Minibinder design against a BsuPI domain-containing protein

The target was an intracellular proteinase inhibitor BsuPI domain-containing protein from Bacillales, possibly a single domain of the full protein. The binder was a 76-residue minibinder.

Target sequence: MLGNLENKGVKLTVHAWENSESVKFIITLLNNTDSEKIFIFRTGQQYDIHVLNPEGKEVYRYSKGRFFTQAIEYVNFDPGETRKWEETWDYKCDGKRVEPGEYIVSVTLAGNEEGVKTPLAKGRFTLS

Starting binder: VERRRFIIKGSGYLLEYEIERLDDDRYRAHVYLYRRNKDGTRTLVAKASGIFDKDDLDGLEAEARKFYRIFLRVIQ

A model of the two together, with the target as the first chain:
Amino acid sequence: MLGNLENKGVKLTVHAWENSESVKFIITLLNNTDSEKIFIFRTGQQYDIHVLNPEGKEVYRYSKGRFFTQAIEYVNFDPGETRKWEETWDYKCDGKRVEPGEYIVSVTLAGNEEGVKTPLAKGRFTLS
Amino acid sequence: VERRRFIIKGSGYLLEYEIERLDDDRYRAHVYLYRRNKDGTRTLVAKASGIFDKDDLDGLEAEARKFYRIFLRVIQ
Repeated sequence: MLGNLENKGVKLTVHAWENSESVKFIITLLNNTDSEKIFIFRTGQQYDIHVLNPEGKEVYRYSKGRFFTQAIEYVNFDPGETRKWEETWDYKCDGKRVEPGEYIVSVTLAGNEEGVKTPLAKGRFTLS
Repeated sequence: VERRRFIIKGSGYLLEYEIERLDDDRYRAHVYLYRRNKDGTRTLVAKASGIFDKDDLDGLEAEARKFYRIFLRVIQ
């Protein structure tokens, strides 16, 4: 189930492309409105990614063990514009490959429009 | 509270990081990038932070050095 949560006409999506060694997450932010948007990113972090196993336990978190620059960025986001990111997870949690099953990935954009909640996207993938 | 320093070879920069405990299993790490001035003083030019658990601490210096490389690409 691909869950796309739209925040004031801005669409964040995530697609998972799995193979035997890893899964690649393709993250897309689309301004699906007719007006310019200004997003505020308060650190160098652009997004976070959470993966839940079939039991609902978090087995991956992108922001864990990473440094993000403490600097604010304002980003203009024109009508129809897209931004795209890729991240890869090697299926390991605490040094061990996770179990086969149906997984849920959630992506939260780290920036937002003033007064508007941050965009969120969900996706699913199967680990065989 | 641990503090470490090391010079980025050939650059005129100094990288320093600090670790503070948040709770039983988590730490906040701060990294500071300084430019060393000719008069012996230093100027803070960038800072970053992140959340690390105990298993992440062994790779902390490597992660801090990645921050330095990323920062240099941004300011150029």

The site comprised target loop residues S63 to Q70, together with D94. In the starting model, binder strand 4 ran along this stretch, with K47, S49 and I51 forming backbone hydrogen bonds to target Q70, F68 and G65, respectively. Binder A29, V31, A48, F52, L60 and E63 touched the ring of target F67, while binder D53 and D56 formed salt bridges with target K64.

Nothing was measured experimentally, and all structures and binding effects here are computational predictions. Each candidate was made from, and compared with, the best design up to that point, called the template. Mutations always refer to the binder.

Candidate 1. The A29F/F52N variant showed greatly reduced predicted binding. In the template, A29 on strand 3 touched target F67, and F52 on strand 4 lay against target G65, R66 and F67. The variant could not be placed on the target with confidence. A ring at 29 may have crowded the space for target F67, and a small polar side chain at 52 may have left it poorly covered, but the two effects were not separated.

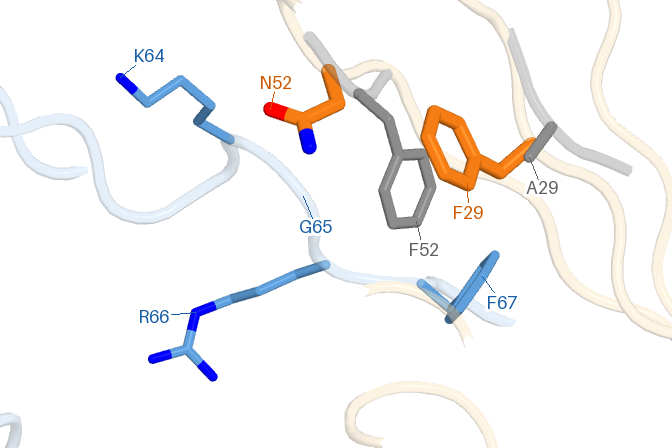
Close-up of F52N and A29F beside target K64, G65, R66 and F67, with old side chains in gray, new ones in orange and target residues in blue. Throughout, dashed lines are the polar contacts of just the one model drawn; the text follows the consensus of the predictions, so the two can differ.

Candidate 2. The A29M variant was predicted to bind far less tightly than the template. The contact between alanine and target F67 gave way to a model with no reliable pose. Methionine is hydrophobic and flexible, so the likely problem was its length in the limited space beside the ring.

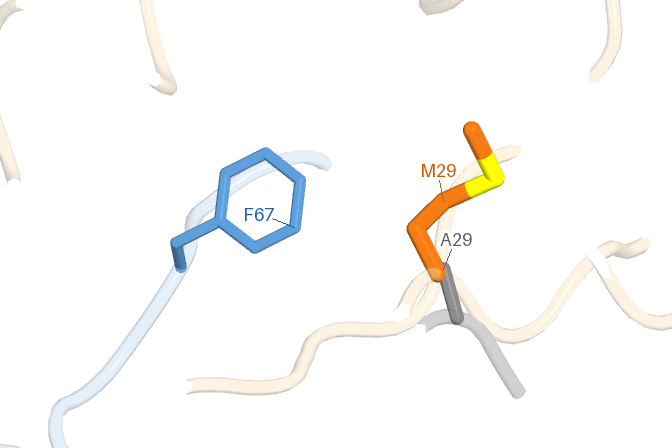
Close-up of A29M with target F67.

Candidate 3. The A48V/L60R variant probably bound much worse, according to the model. A48 on strand 4 and L60 on helix 1 had both touched target F67, and no dependable pose remained. Valine added bulk close to the paired backbones, and arginine put a charge where leucine had offered a nonpolar surface. Either could have been responsible.

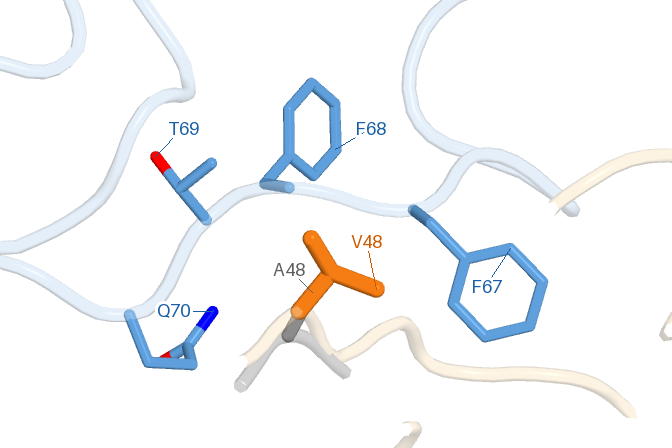
Close-up of A48V with target F67, F68, T69 and Q70.

Candidate 4. Carrying A29M/F52L, the binder was severely impaired in predicted binding. Both original residues had helped enclose target F67, and the variant's placement was uncertain. Since A29M alone had been similarly damaging, this said little about leucine at 52, except that it did not rescue the methionine.

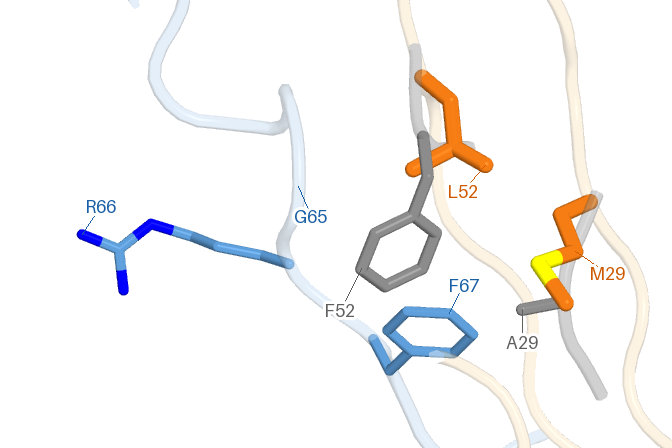
Close-up of F52L and A29M with target G65, R66 and F67.

Candidate 5. The F52R variant showed a large drop in predicted binding. The phenylalanine had covered target G65, R66 and F67, whereas arginine yielded no convincing complex. This single mutation suggested that the nonpolar ring mattered, and a positive charge near target K64 and R66 may have added repulsion.

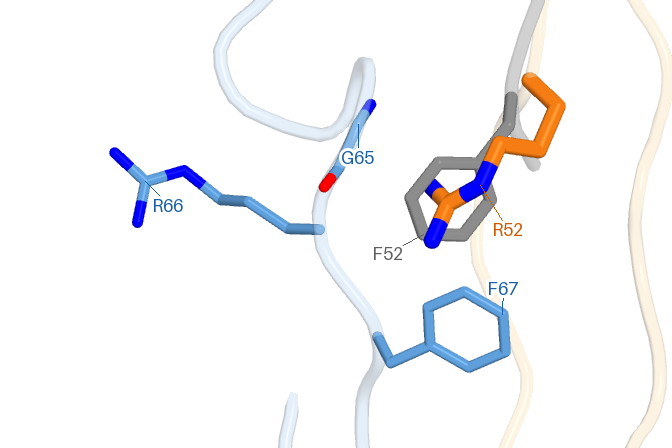
Close-up of F52R with target G65, R66 and F67.

Candidate 6. The A48E/E63Y variant was expected to bind far less tightly than the template. A48 had touched target F67, and E63 on helix 1 had rested against target R66 and F67. The variant had no trustworthy pose. Burying a carboxylate at 48 could have been costly, as could fitting a ring at 63 and losing an acid near target R66, but neither mutation was tested alone.

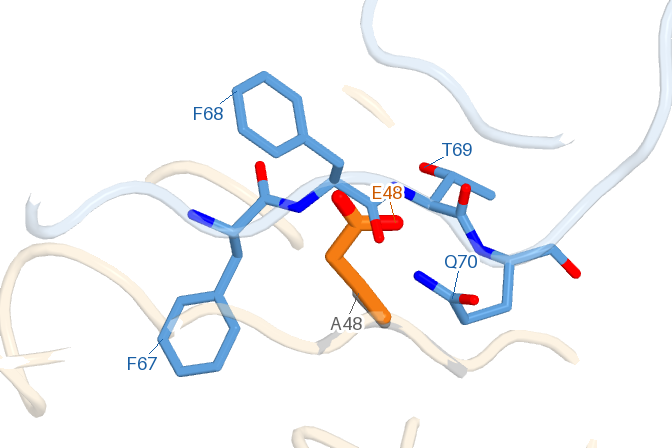
Close-up of A48E with target F67, F68, T69 and Q70, with the variant laid onto the template's pose.

Candidate 7. The A29V/F67I variant probably bound better, as modelled. V29 kept the contact that alanine had made with target F67. On helix 1, the binder's own F67 had only grazed target T69, but its replacement, I67, packed against target F67. Binder F71 also settled against target T69, while A48 lost its close contact with the target ring. The two branched side chains plausibly made a snugger pocket, though the gain could not be assigned to either. This variant became the template.

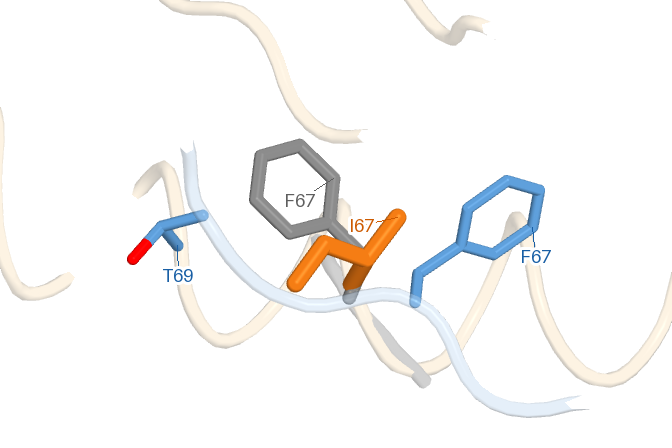
Close-up of the binder's F67I with target F67 and T69.

Candidate 8. Carrying S49D/D53E, the binder was improved in predicted binding. Like serine, D49 on strand 4 paired with the backbone of target F68 and both hydrogen-bonded to and touched target Q70. E53 still lay against target K64 but no longer formed a salt bridge with it, and binder D55 took up that role. Unlike D53, E53 was not close to the like-charged target D94. A better arrangement of charges may explain the gain, although a contribution from D49 could not be excluded. Both mutations were carried forward.

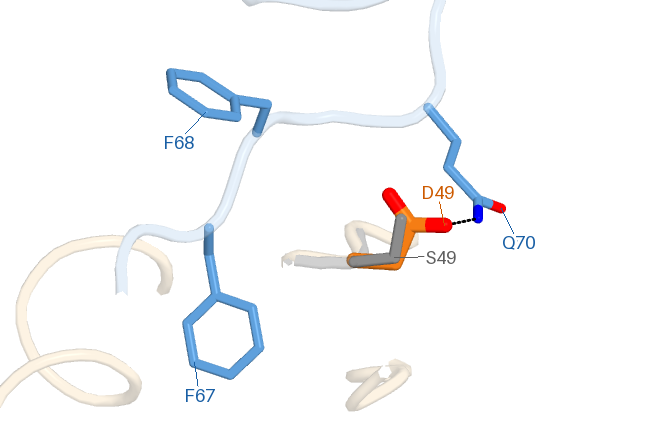
Close-up of S49D with target F67, F68 and Q70.

Candidate 9. The H30A/I51E variant showed reduced predicted binding. H30 on strand 3 had only brushed target Q70, and alanine made no steady contact. E51 kept the backbone hydrogen bond to target G65 and added a salt bridge with target R61, so the contacts did not explain the decline. Exposed salt bridges often contribute little, and both mutations may have weakened the binder's sheet, which isoleucine suits particularly well.

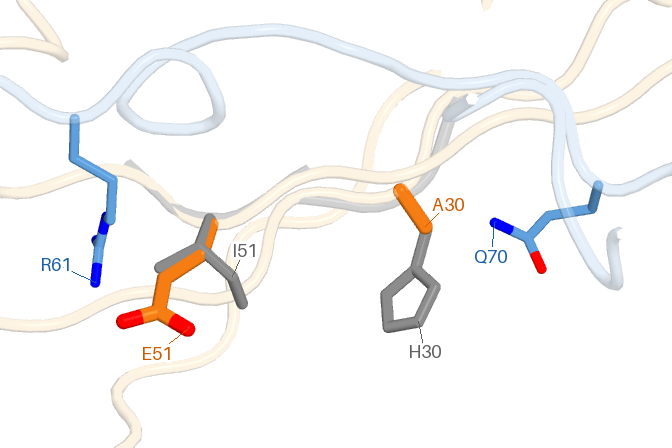
Close-up of I51E and H30A with target R61 and Q70.

Candidate 10. The D56E variant was computed to bind less tightly than the template. In the loop after strand 4, D56 had touched target K64 and G65. Glutamate kept the contact and salt bridge with K64 but lost G65, and binder E53 replaced D55 as the lysine's other partner. With the charge unchanged, the shorter aspartate appeared to fit this turn of the target better.

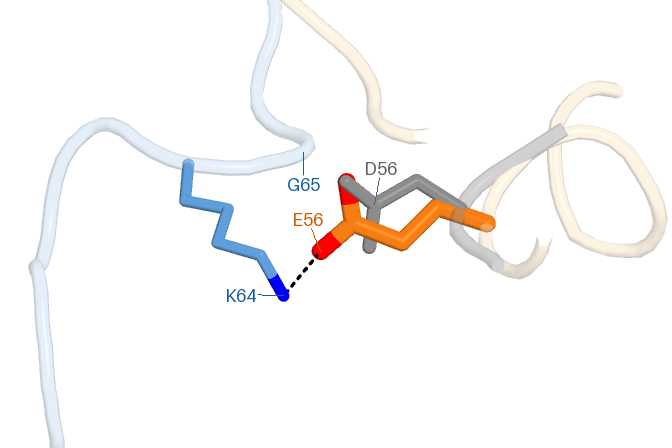
Close-up of D56E with target K64 and G65.

Candidate 11. The A48S variant probably bound worse, going by the prediction. Both alanine and serine made only glancing contact with target F67 through Q70, but binder F71 no longer packed against target T69. A hydroxyl may have been unwelcome at this sheltered position, where it gained no hydrogen bond to the target.

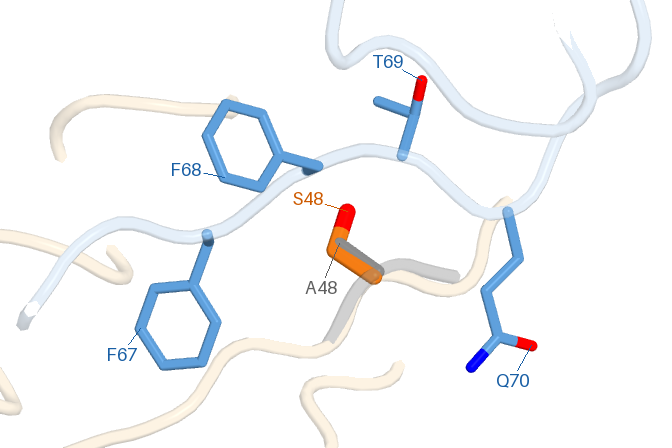
Close-up of A48S with target F67, F68, T69 and Q70.

Candidate 12. Carrying V31F/K47R, the binder was greatly impaired in predicted binding. F31 on strand 3 still touched target F67, and R47 retained the backbone bond and packing with target Q70. Binder A48 regained contact with target F67 and E53 formed a salt bridge with target R61, while F71 came away from target T69. These shifts did not clearly account for so large a loss. Crowding by the ring at 31 was plausible, but it was not isolated from K47R.

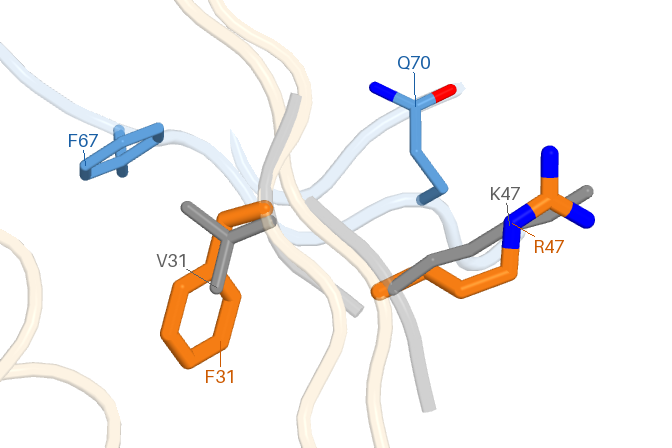
Close-up of K47R and V31F with target F67 and Q70.

Candidate 13. The A64L variant showed improved predicted binding. Alanine on helix 1 had scarcely reached target F67, whereas leucine packed against it. The longer nonpolar side chain apparently filled spare room on the helix side of the pocket. This variant became the template.

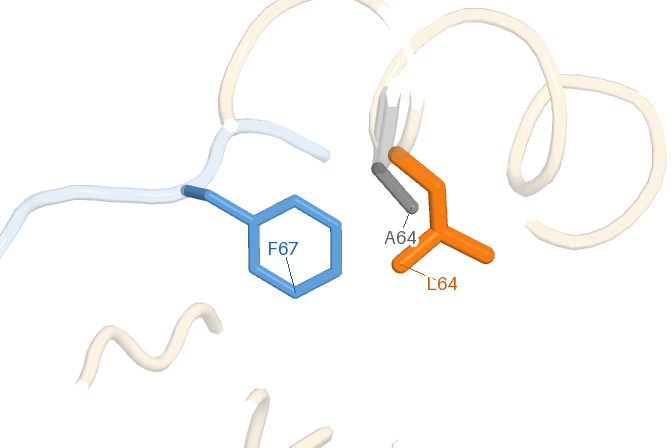
Close-up of A64L with target F67.

Candidate 14. The V29F variant was predicted to bind far less tightly than the template. Valine had packed against target F67, but phenylalanine made no steady target contact, and the binder shifted to a different pose. Together with the earlier methionine and phenylalanine variants, this suggested that position 29 had room only for a compact side chain.

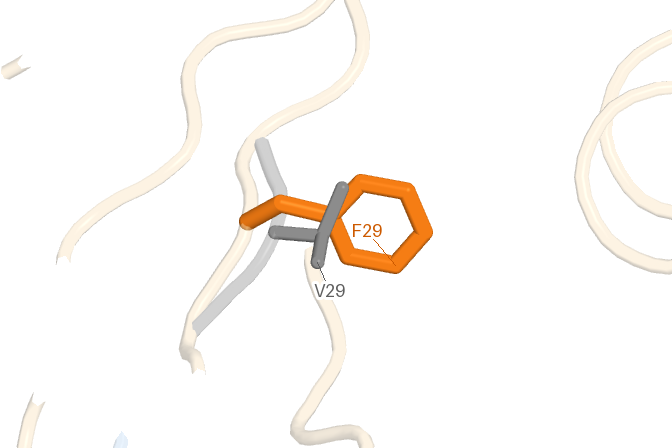
Close-up of V29F, with the template laid onto the variant's pose and no target residue near enough to be drawn.

Candidate 15. The K47Y/F52Y variant probably bound much worse, in the model. Y47 preserved the backbone bond and packing with target Q70. Y52 still covered target G65, R66 and F67 and added a hydrogen bond to the G65 backbone. The contacts offered no explanation for the loss, which could have come from either tyrosine.

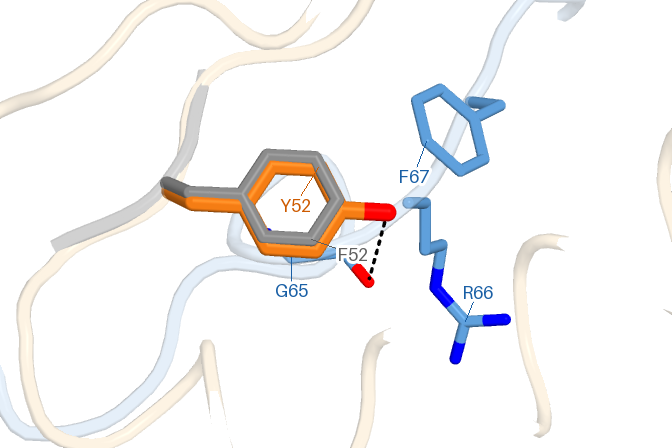
Close-up of F52Y with target G65, R66 and F67.

Candidate 16. Carrying D56E/E63K, the binder was impaired in predicted binding. E56 again lost contact with target G65, and the salt bridge to target K64 again passed from binder D55 to E53. K63 kept the contact with target F67 and added a hydrogen bond to the target G65 backbone. However, binder F52 lost contact with target R66, and binder K66 now lay near that like-charged arginine. D56E had been unfavorable by itself, so the effect of the charge reversal remained uncertain.

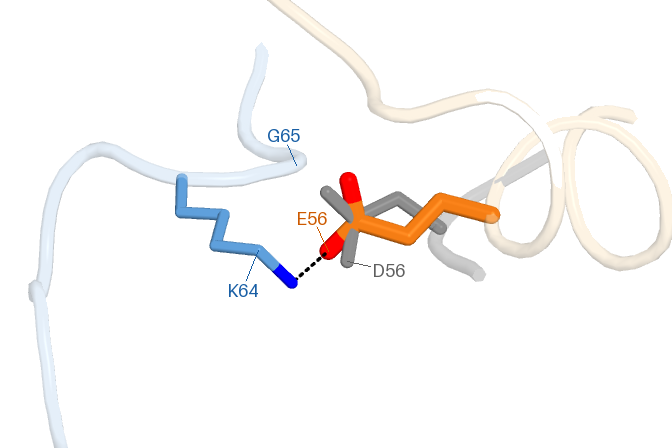
Close-up of D56E with target K64 and G65.

Candidate 17. The G50F/D56E variant showed sharply reduced predicted binding. G50 on strand 4 had lain in light contact with target R66 and F67, and D56 had engaged target K64 and G65. No reliable pose emerged. D56E alone had cost less on an earlier template, so the ring at 50 likely added to the damage by obstructing the close approach of the backbones.

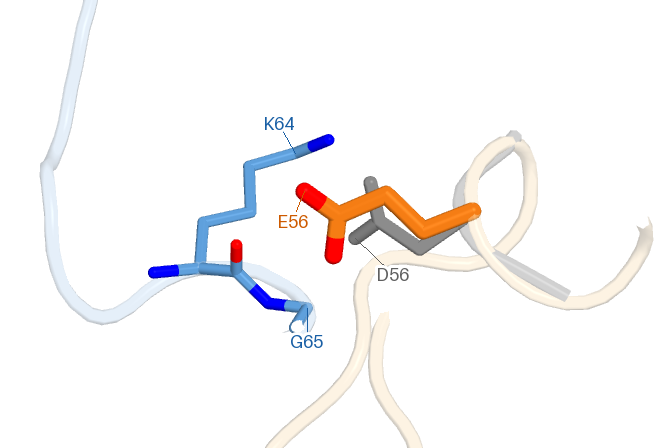
Close-up of D56E with target K64 and G65, with the variant laid onto the template's pose.

Candidate 18. The A48G/D49A variant was expected to bind about as tightly as the template. Glycine gave up a faint contact with target F67. A49 kept the backbone bond to target F68 and touched target Q70 in place of hydrogen-bonding to it. Binder K47 lost its packing on Q70, while E63 gained contact with target G65. The side-chain hydrogen bond at 49 therefore seemed dispensable, at least alongside G48. The template was retained.

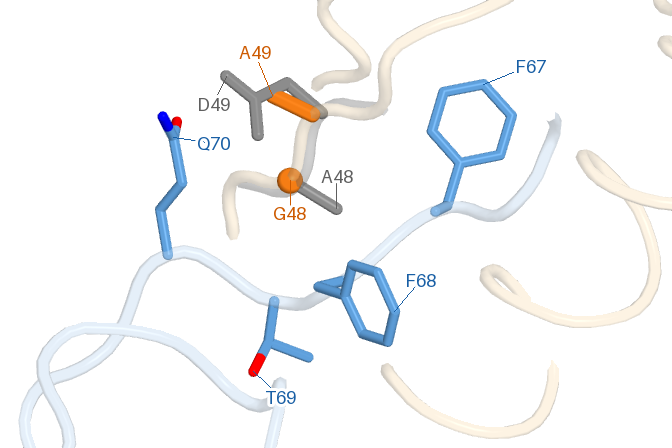
Close-up of D49A and A48G with target F67, F68, T69 and Q70.

The best design was candidate 13, which carried A29V/S49D/D53E/A64L/F67I. It was predicted to bind far better than the starting binder, and its interface was modelled with confidence.

Final binder: VERRRFIIKGSGYLLEYEIERLDDDRYRVHVYLYRRNKDGTRTLVAKADGIFEKDDLDGLEAELRKIYRIFLRVIQ

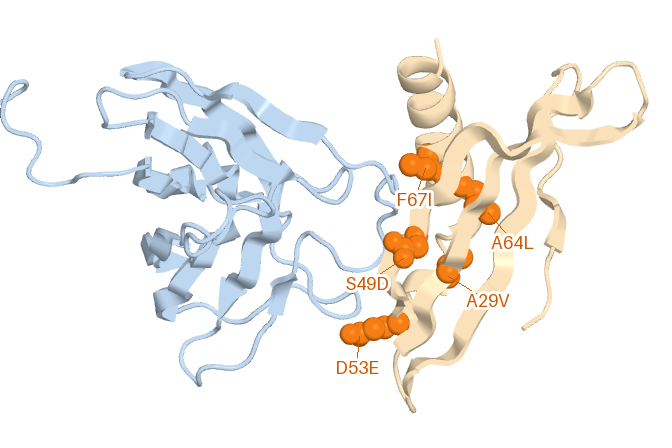
The whole final complex, with the target in pale blue, the binder in pale orange and the side chains that differ from the start as orange spheres.

Overall, the predictions favored a close-fitting, largely nonpolar pocket around target F67, lined by binder V29, V31, F52, L60, L64 and I67, with E63 alongside and F71 against target T69. Branched aliphatic residues suited positions 29, 64 and 67, and no variant that replaced F52 matched its template. Methionine or phenylalanine at 29 and arginine at 52 were strongly disfavored on their own. A ring at 31 and a charge at 60 were also suspect, though tested only in pairs.

Beside the pocket, the predictions favored backbone pairing from binder positions 47, 49 and 51 to target Q70, F68 and G65, with alanine or possibly glycine at 48 and glycine at 50. Near target K64 they favored the acidic group of E53, D55 and D56, with aspartate preferred to glutamate at 56. Several variants gained a salt bridge or hydrogen bond and still lost predicted binding, so such additions were a poorer guide than the fit around target F67.